The starting design was an antibody Fv set against a largely helical face of gacHH, a Rho GTPase-activating protein from Dictyostelium discoideum. Every structure and every change in binding described here came from calculation, not experiment.

Target sequence: SNKESLPFRRDVIEKVINHLRENSLDTEGIFRLSGNMESVRGIVKSFAHGEPNLSFEVHNISNALKHYLRSLDPPLIPYEFFLMLLDARKNEDAETIRNIFWKIPSDNRVVLTLLVDLMVKISENSNVNKMNSKNLSIVFGPTILKPRTPTLDRMALMTETQLQCGIIQTFIEDFHYIF

Starting design: VH: EVQLVESGGDLVQPGGSLRLSCAASGFTFSNYWMHWVRQAPGKGLEWVSFISDDSSTHYYADSVKDRFTISRDNAKKSLYLQMTSLRAEDTAVYYCAKDQQNAFDIWGQGTLVTVSS VL: EIVMTQSPATLSVSPGERATLSCRASQSVSQGLHWYQQKPGQAPRRLIYWASTRATGIPARFSGSGSGTEFTLTISSLQSEDFAIYYCQQWSDMPPTFGGGTKVEIK

Predicted starting complex, target first:
């Protein structure tokens, strides 16, 4: 089930997020615009080996983080929390979302807090960087919150995707309440 | 030169199906979120659907969400809209549009879909 | 969904004069408001994005201003090629929505 998956390295992710926090808040289209894919693949390998190489243009770093998070198995938010979070979002229940967040394993919670805090900072500067909370939710929803078994039903997939993005949007917009 | 070229618009009966295509050139198609936007004759612009750069996220206007399917083929630099159960109110020019920072910076010329009994 | 209301529906202006077009959002879109020009038989063209940033190749006579719920597009000295329909658009929340348009025509 983890063929071609990458290891979860909390310390690497922290370094990458801190680098982006210092270097990306004024960058137009951060996490949305592509970098050089050859460079991005190399940077992702450096993350996986525990030695992050951050000597690249900032779009290459942000894309590498995005690709690295997509390659985690289990994902950043472990599979067992998927349905509970989607149900809480469907009911517009931020209190339950908060309660579920605090049940996530501590290493994952720390990384998620840093990542969402970065998203908050980016969205607060959206007039410069052009990335609002909805844009970031589209990027990160399916990146960090995934089902163990993807549905083949088109309408169900569409509903799941909307709820996945909605949870990330809730994390950003209600950050101080949830985290 | 940056271009989007739509095709596949046609005259169809209510309940029919069509597949619209949009060929992109002059930019790295796989880097950008893409949209379909339509305009009924003599009317304003109406957003129809969105797909993210890697197809992981897609959204639809409520009026079409159980009948239309957006897709893309990054290798072929093409965007698609599969339409089924077409209704008279789907009659419109359909535009393919490139997303840039939540605005649509490049539009195709449009392709006309007419749904008439 | 966020409703965009444009006014006036039709604006009659003489060449060389100033045109002022308004767009109001039903809830705040911050500065995430964009303007397009559409001439008959043509696709829309982006003029202004993020309230006040002119798109590449757009003449300086076009300017945008506003934040939150109230936005203005100004054409400082109307040229013959500027007679068209103008639309505002937001994507602060899903779905993206357009205003109903303002037709700028010769007085």
């Amino acid at each position: 089930s983890n063929k071609e998956s990458l290891p979860f390295r909390r310390d690497v992710i922290e370094k990458v997020i801190n680098h982006l926090r210092e270097n990306s808040l004024d960058t137009e289209g951060i996490f949305r615009l592509s970098g050089n894919m050859e460079s991005v693949r190399g940077i992702v390998k450096s993350f996986a080996h525990g030695e992050p190489n951050l000597s690249f243009e900032v779009h290459n770093i942000s894309n590498a983080l995005k690709h690295y998070l997509r390659s985690l198995d289990p994902p950043l938010i472990p599979y067992e929390f998927f349905l509970m979070l989607l149900d809480a979002r469907k009911n517009e229940d931020a209190e339950t979302i908060r309660n579920i967040f605090w049940k996530i394993p501590s290493d994952n919670r720390v990384v998620l807090t840093l990542l969402v805090d970065l998203m908050v900072k980016i969205s607060e500067n959206s007039n410069v960087n052009k990335m609002n909370s909805k844009n970031l939710s589209i990027v990160f929803g399916p990146t960090i919150l995934k089902p163990r078994t993807p549905t083949l039903d088109r309408m169900a997939l569409m509903t799941e995707t909307q709820l996945q993005c909605g949870i990330i949007q809730t994390f950003i917009e209600d950050f101080h309440y949830i985290f | 030169e940056v271009q989007l070229v739509e095709s596949g618009g046609d005259l169809v009966q209510p309940g029919g199906s069509l597949r619209l295509s949009c060929a992109a050139s002059g930019f790295t198609f796989s880097n950008y979120w893409m949209h379909w936007v339509r305009q009924a004759p003599g009317k304003g612009l109406e957003w129809v659907s969105f797909i993210s750069d890697d197809s992981s996220t897609h959204y639809y206007a409520d009026s079409v969400k159980d009948r239309f399917t957006i897709s893309r083929d990054n290798a072929k630099k093409s965007l698609y809209l599969q339409m089924t159960s077409l209704r008279a109110e789907d009659t419109a020019v359909y535009y393919c549009a490139k997303d840039q920072q939540n605005a649509f910076d490049i539009w195709g010329q449009g392709t006309l879909v007419t749904v008439s009994s | 969904e966020i409703v965009m209301t444009q006014s006036p529906a039709t604006l009659s202006v003489s060449p060389g004069e100033r045109a002022t077009l308004s767009c109001r959002a039903s809830q705040s879109v911050s500065q995430g408001l964009h303007w397009y020009q559409q001439k008959p038989g043509q696709a829309p063209r982006r003029l202004i994005y993020w309230a006040s940033t002119r798109a590449t190749g757009i003449p300086a006579r076009f300017s945008g201003s506003g934040s939150g719920t109230e936005f203005t597009l100004t054409i400082s000295s109307l040229q013959s090629e500027d007679f068209a329909i103008y639309y505002c658009q937001q994507w602060s929340d899903m779905p993206p929505t357009f205003g109903g348009g303002t037709k700028v025509e010769i007085k």

Binder residues are marked HC (heavy chain) or LC (light chain) and numbered sequentially along each chain. At the center of the interface, HC W33, HC F50, HC T57 and LC W91 gathered around target I138. Nearby, HC D99 formed a salt bridge with target R32, and HC N102 hydrogen-bonded to target R32 and N135. The light chain lay against target N127, K130 and K134, while the heavy-chain framework reached target R154, M155 and M158.

## Trial 1: LC S30→H

LC S30→H, in CDR-L1, left predicted binding essentially unchanged. Serine had only grazed target N127, and histidine found no lasting partner. Elsewhere, HC Q101 stopped packing against target E28. The added ring apparently offered this site nothing useful, and the starting sequence remained the working design.

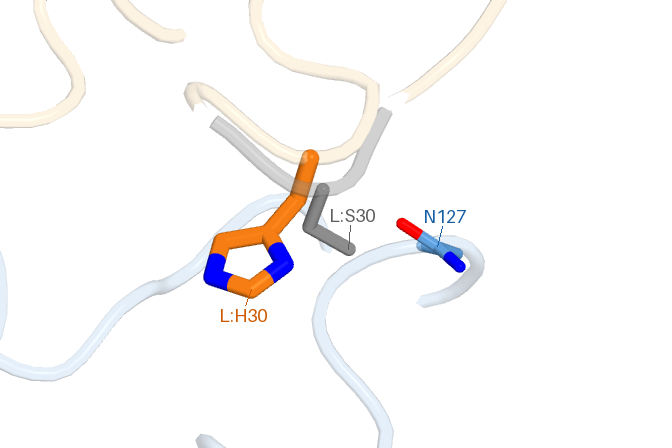
LC S30→H beside target N127, with the old side chain in gray, the new one in orange and the target residue in blue. Here and below, any dashes link polar atoms that lie close in one sampled model; the text follows the consensus of the predictions, so the two can differ.

## Trial 2: LC W50→S

The calculation strongly disfavored LC W50→S in CDR-L2. Tryptophan had rested against target K130, whose long aliphatic stem suits a flat ring. With serine, the Fv could not be placed reliably, so the loss of that packing surface was only a likely explanation. Tryptophan was retained.

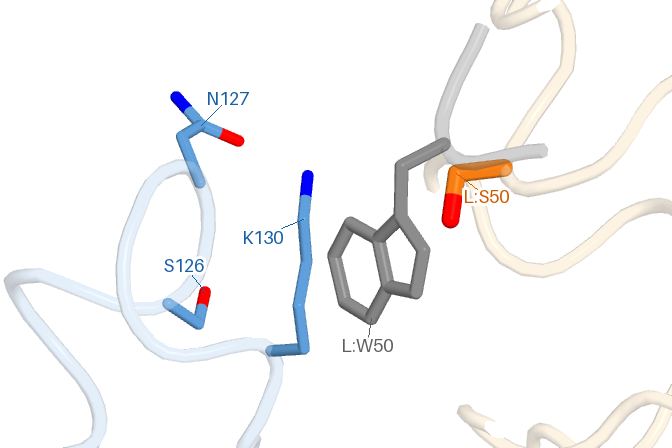
LC W50→S with target S126, N127 and K130.

## Trial 3: LC W50→F

LC W50→F brought a large predicted loss and was dropped. Although phenylalanine preserved an aromatic ring where the binder had met target K130, no dependable binding arrangement emerged. Aromatic character alone seemed insufficient, suggesting a need for the breadth or shape of the indole.

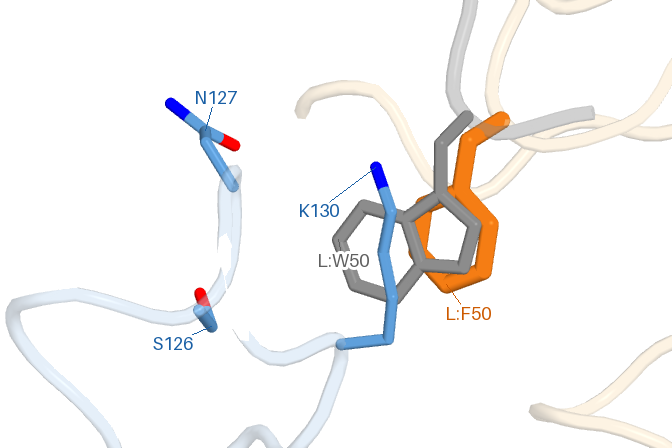
LC W50→F near target S126, N127 and K130.

## Trial 4: LC D93→T

In CDR-L3, LC D93→T produced a large predicted loss. Aspartate had made only glancing contact with target K134 and Q169, and the variant's placement was uncertain. A negative charge near the lysine may have helped, but such faint contacts did not explain the size of the effect. Aspartate stayed.

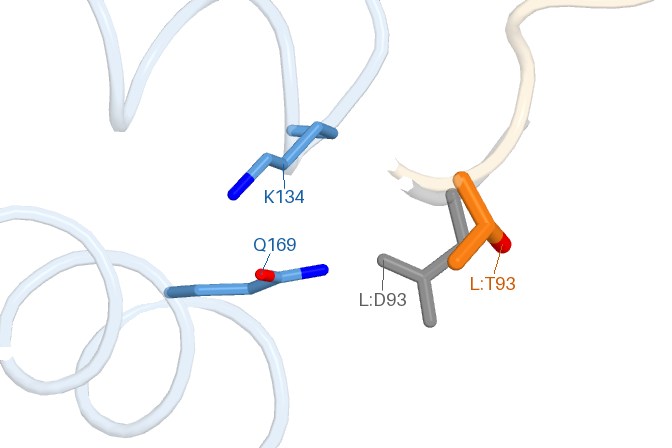
LC D93→T with target K134 and Q169.

## Trial 5: LC S30→R

LC S30→R gave a predicted gain. Where serine had merely brushed target N127, arginine hydrogen-bonded to the backbone of target S123 and E124. Its long, flexible chain probably carried hydrogen-bond donors to carbonyl oxygens that neither serine nor histidine could reach. The edit entered the working design.

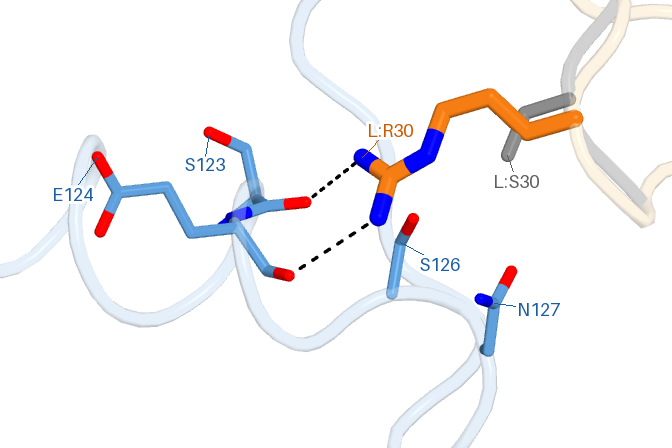
LC S30→R with target S123, E124, S126 and N127.

## Trial 6: LC W50→D

A large predicted loss followed LC W50→D. In the working design, the indole now lay across target S126, N127 and K130; with aspartate, the model of the complex was too uncertain to interpret. Any attraction to the lysine apparently could not replace the broad ring, and the edit was discarded.

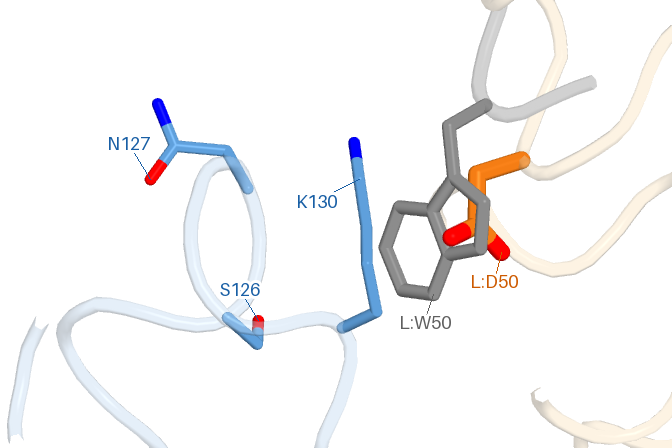
LC W50→D beside target S126, N127 and K130.

## Trial 7: LC M94→Y

LC M94→Y, in CDR-L3, was heavily disfavored by the calculation. Methionine had packed against target K134, whereas tyrosine only skimmed that residue and target Q162. LC R30 lost its bonds to the target backbone, and LC W91 its backbone bond to target N132. New heavy-chain contacts, including a salt bridge from HC D53 to target K66, did not compensate. The rigid phenol probably fitted poorly enough to unsettle its neighbors, and it was not adopted.

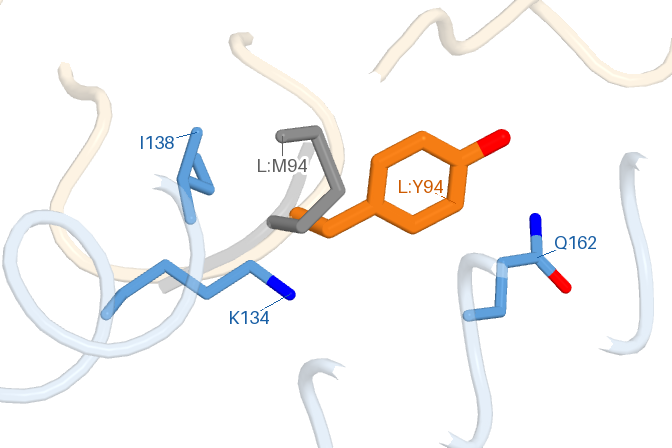
LC M94→Y with target K134, I138 and Q162.

## Trial 8: LC M94→W

The calculation favored LC M94→W, which was carried forward. Tryptophan kept methionine's contact with target K134 and extended to target I138. The lysine also gained hydrogen bonds with HC N102 and the backbone of LC W91, while losing its bond to HC Y59, and some packing at target S34 and V139 disappeared. Given the result with tyrosine, the benefit likely lay in how the fused ring fitted, rather than in bulk or aromaticity alone.

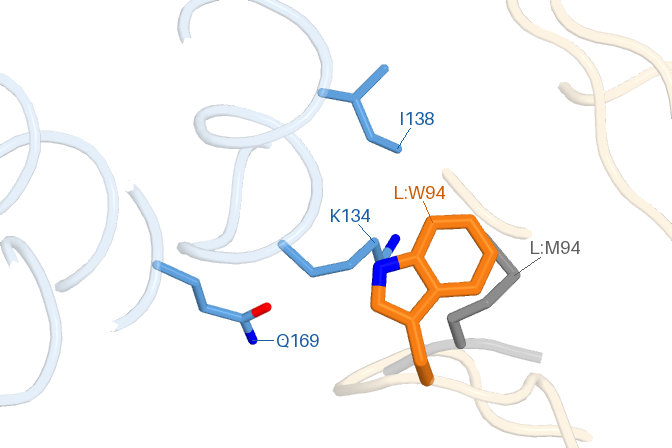
LC M94→W with target K134, I138 and Q169.

## Trial 9: HC N102→Q

HC N102→Q, in CDR-H3, led to a large predicted loss. Asparagine had hydrogen-bonded to target K134 and N135. Glutamine offered the same amide one methylene farther out, yet the Fv found no reliable seat on the target. This suggested that the position of the amide mattered closely, and asparagine was kept.

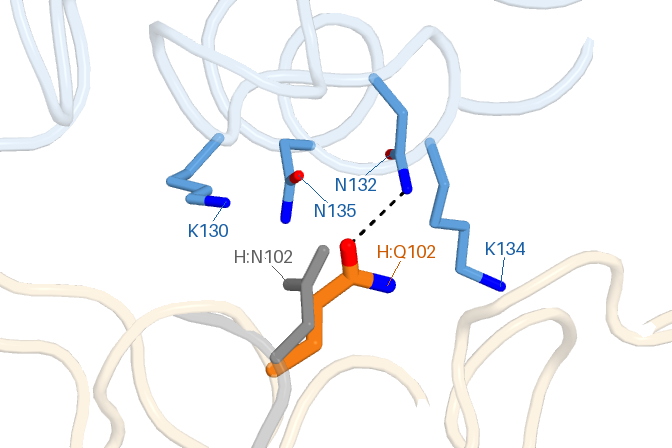
HC N102→Q among target K130, N132, K134 and N135.

## Trial 10: HC Y59→T

The calculation was about neutral toward HC Y59→T in CDR-H2. Tyrosine had leaned on target Q162, which threonine scarcely reached. Heavy-chain packing also loosened at target I138 and M155, while LC R30 settled against target E124. The ring seemed dispensable, but its removal brought no advantage, so the working design kept tyrosine.

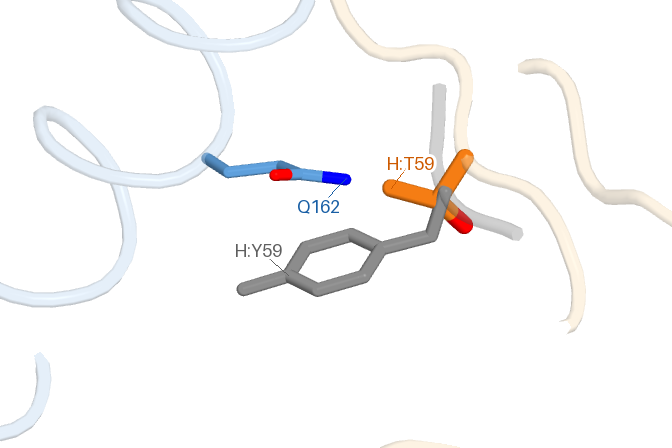
HC Y59→T beside target Q162.

## Trial 11: LC W50→D alongside LC W94

LC W50→D, repeated now that the working design carried LC W94, again gave a large predicted loss. Packing across target S126, N127 and K130 gave way to a marginal contact with target N132. The Fv shifted, gaining contacts at target L33 and S34 while HC F50 and HC T57 parted from target I138. The indole therefore appeared to help orient the whole binder, and it stayed.

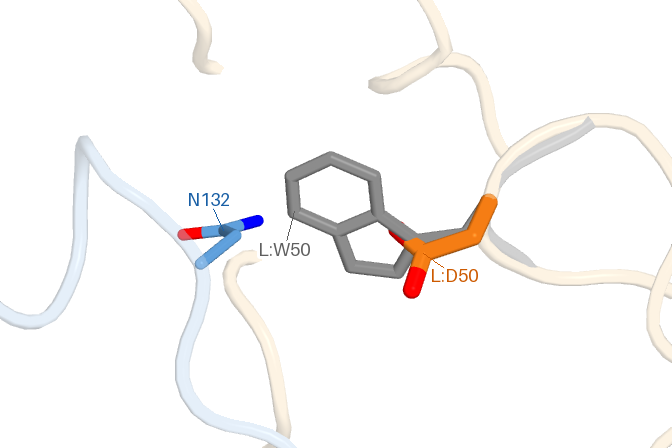
LC W50→D near target N132, with the old binder superimposed on the new pose.

## Trial 12: HC T57→V

A predicted gain came with HC T57→V in CDR-H2. Threonine had packed against target I138, T161 and C165, no longer making the hydrogen bond seen in the starting design. Valine preserved that packing and added target P142. Exchanging a hydroxyl for a methyl plausibly suited this mostly nonpolar patch, with little change in size and a smaller cost of shedding water. Valine joined the working design.

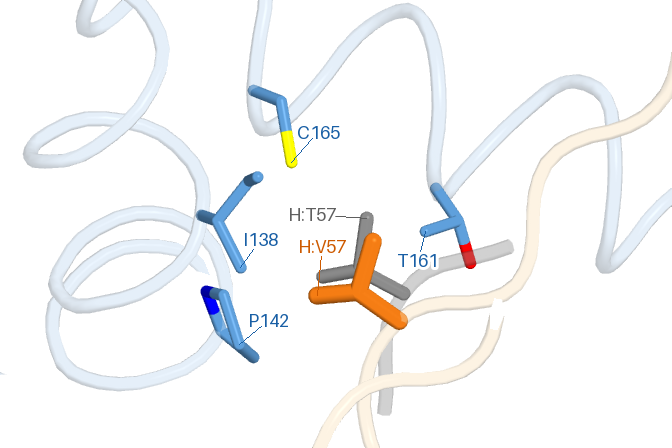
HC T57→V among target I138, P142, T161 and C165.

## Trial 13: LC W91→Q

LC W91→Q, in CDR-L3, was disfavored by the calculation. Glutamine kept the backbone bond to target N132 and hydrogen-bonded to target K134, but gave up tryptophan's packing against that lysine and target I138. Elsewhere, hydrogen bonds were both made and broken. Polar contacts seemed an incomplete substitute for nonpolar cover at the center of the site, and the edit was set aside.

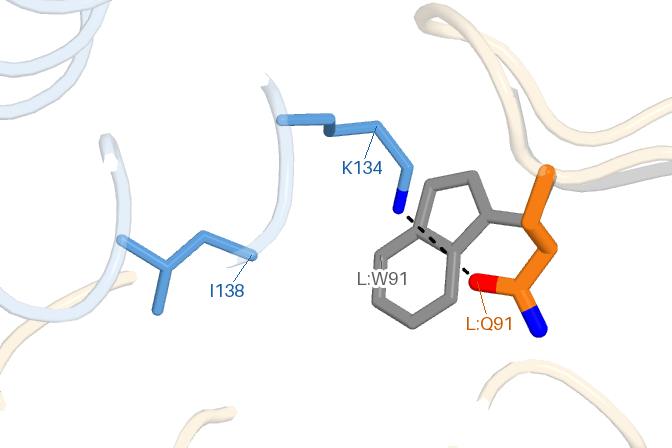
LC W91→Q with target K134 and I138.

## Trial 14: HC N102→L

HC N102→L resulted in a large predicted loss and was not kept. Leucine rested against target N135 but could not reproduce asparagine's hydrogen bonds to that residue and target K134. Neighboring HC Q101 also let go of target E28, although contacts appeared at target S34 and V139. Together with the glutamine result, this implied a need for both polarity and short reach.

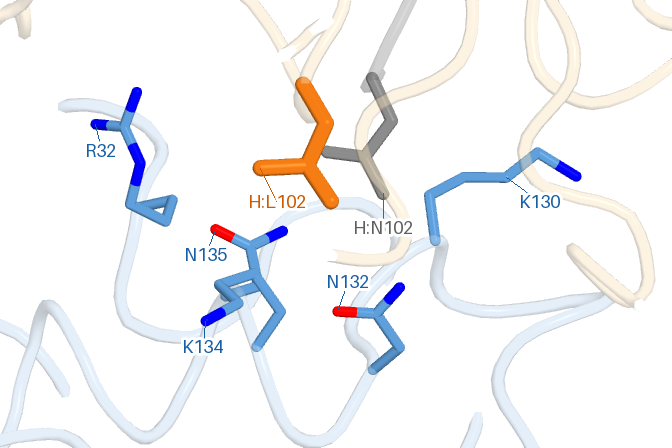
HC N102→L among target R32, K130, N132, K134 and N135.

## The resulting design

The best design combined LC S30→R, LC M94→W and HC T57→V. It showed a large predicted gain over the start, and its interface was modelled with confidence.

Final design: VH: EVQLVESGGDLVQPGGSLRLSCAASGFTFSNYWMHWVRQAPGKGLEWVSFISDDSSVHYYADSVKDRFTISRDNAKKSLYLQMTSLRAEDTAVYYCAKDQQNAFDIWGQGTLVTVSS VL: EIVMTQSPATLSVSPGERATLSCRASQSVRQGLHWYQQKPGQAPRRLIYWASTRATGIPARFSGSGSGTEFTLTISSLQSEDFAIYYCQQWSDWPPTFGGGTKVEIK

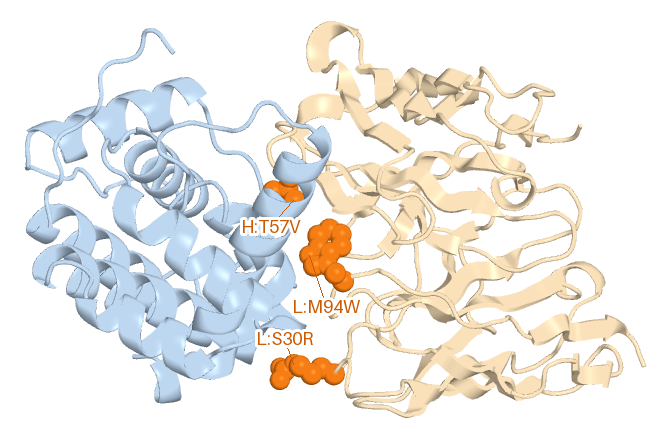
The whole final complex, with the target in pale blue, the binder in pale orange and the side chains that differ from the start as orange spheres.

The predictions favored a binder that enclosed target I138 and the stem of target K134 in nonpolar surface. HC W33, HC F50, LC W91 and LC W94 supplied the rings, and compact HC V57 extended the packing to target P142. Tryptophan at LC 50, covering target S126, N127 and K130, was strongly preferred to every replacement tried.

Around this core, they favored polar groups of suitable reach: a short amide at HC 102 for target K134 and N135, a long arginine at LC 30 for the backbone near target E124, and aspartate at LC 93, which in the final model hydrogen-bonded to target Q169. HC 59 tolerated a smaller residue. The edits to avoid, by these predictions, were shrinking LC W50, exchanging LC W91 for a polar amide, placing tyrosine at LC 94 or threonine at LC 93, and making HC N102 longer or nonpolar.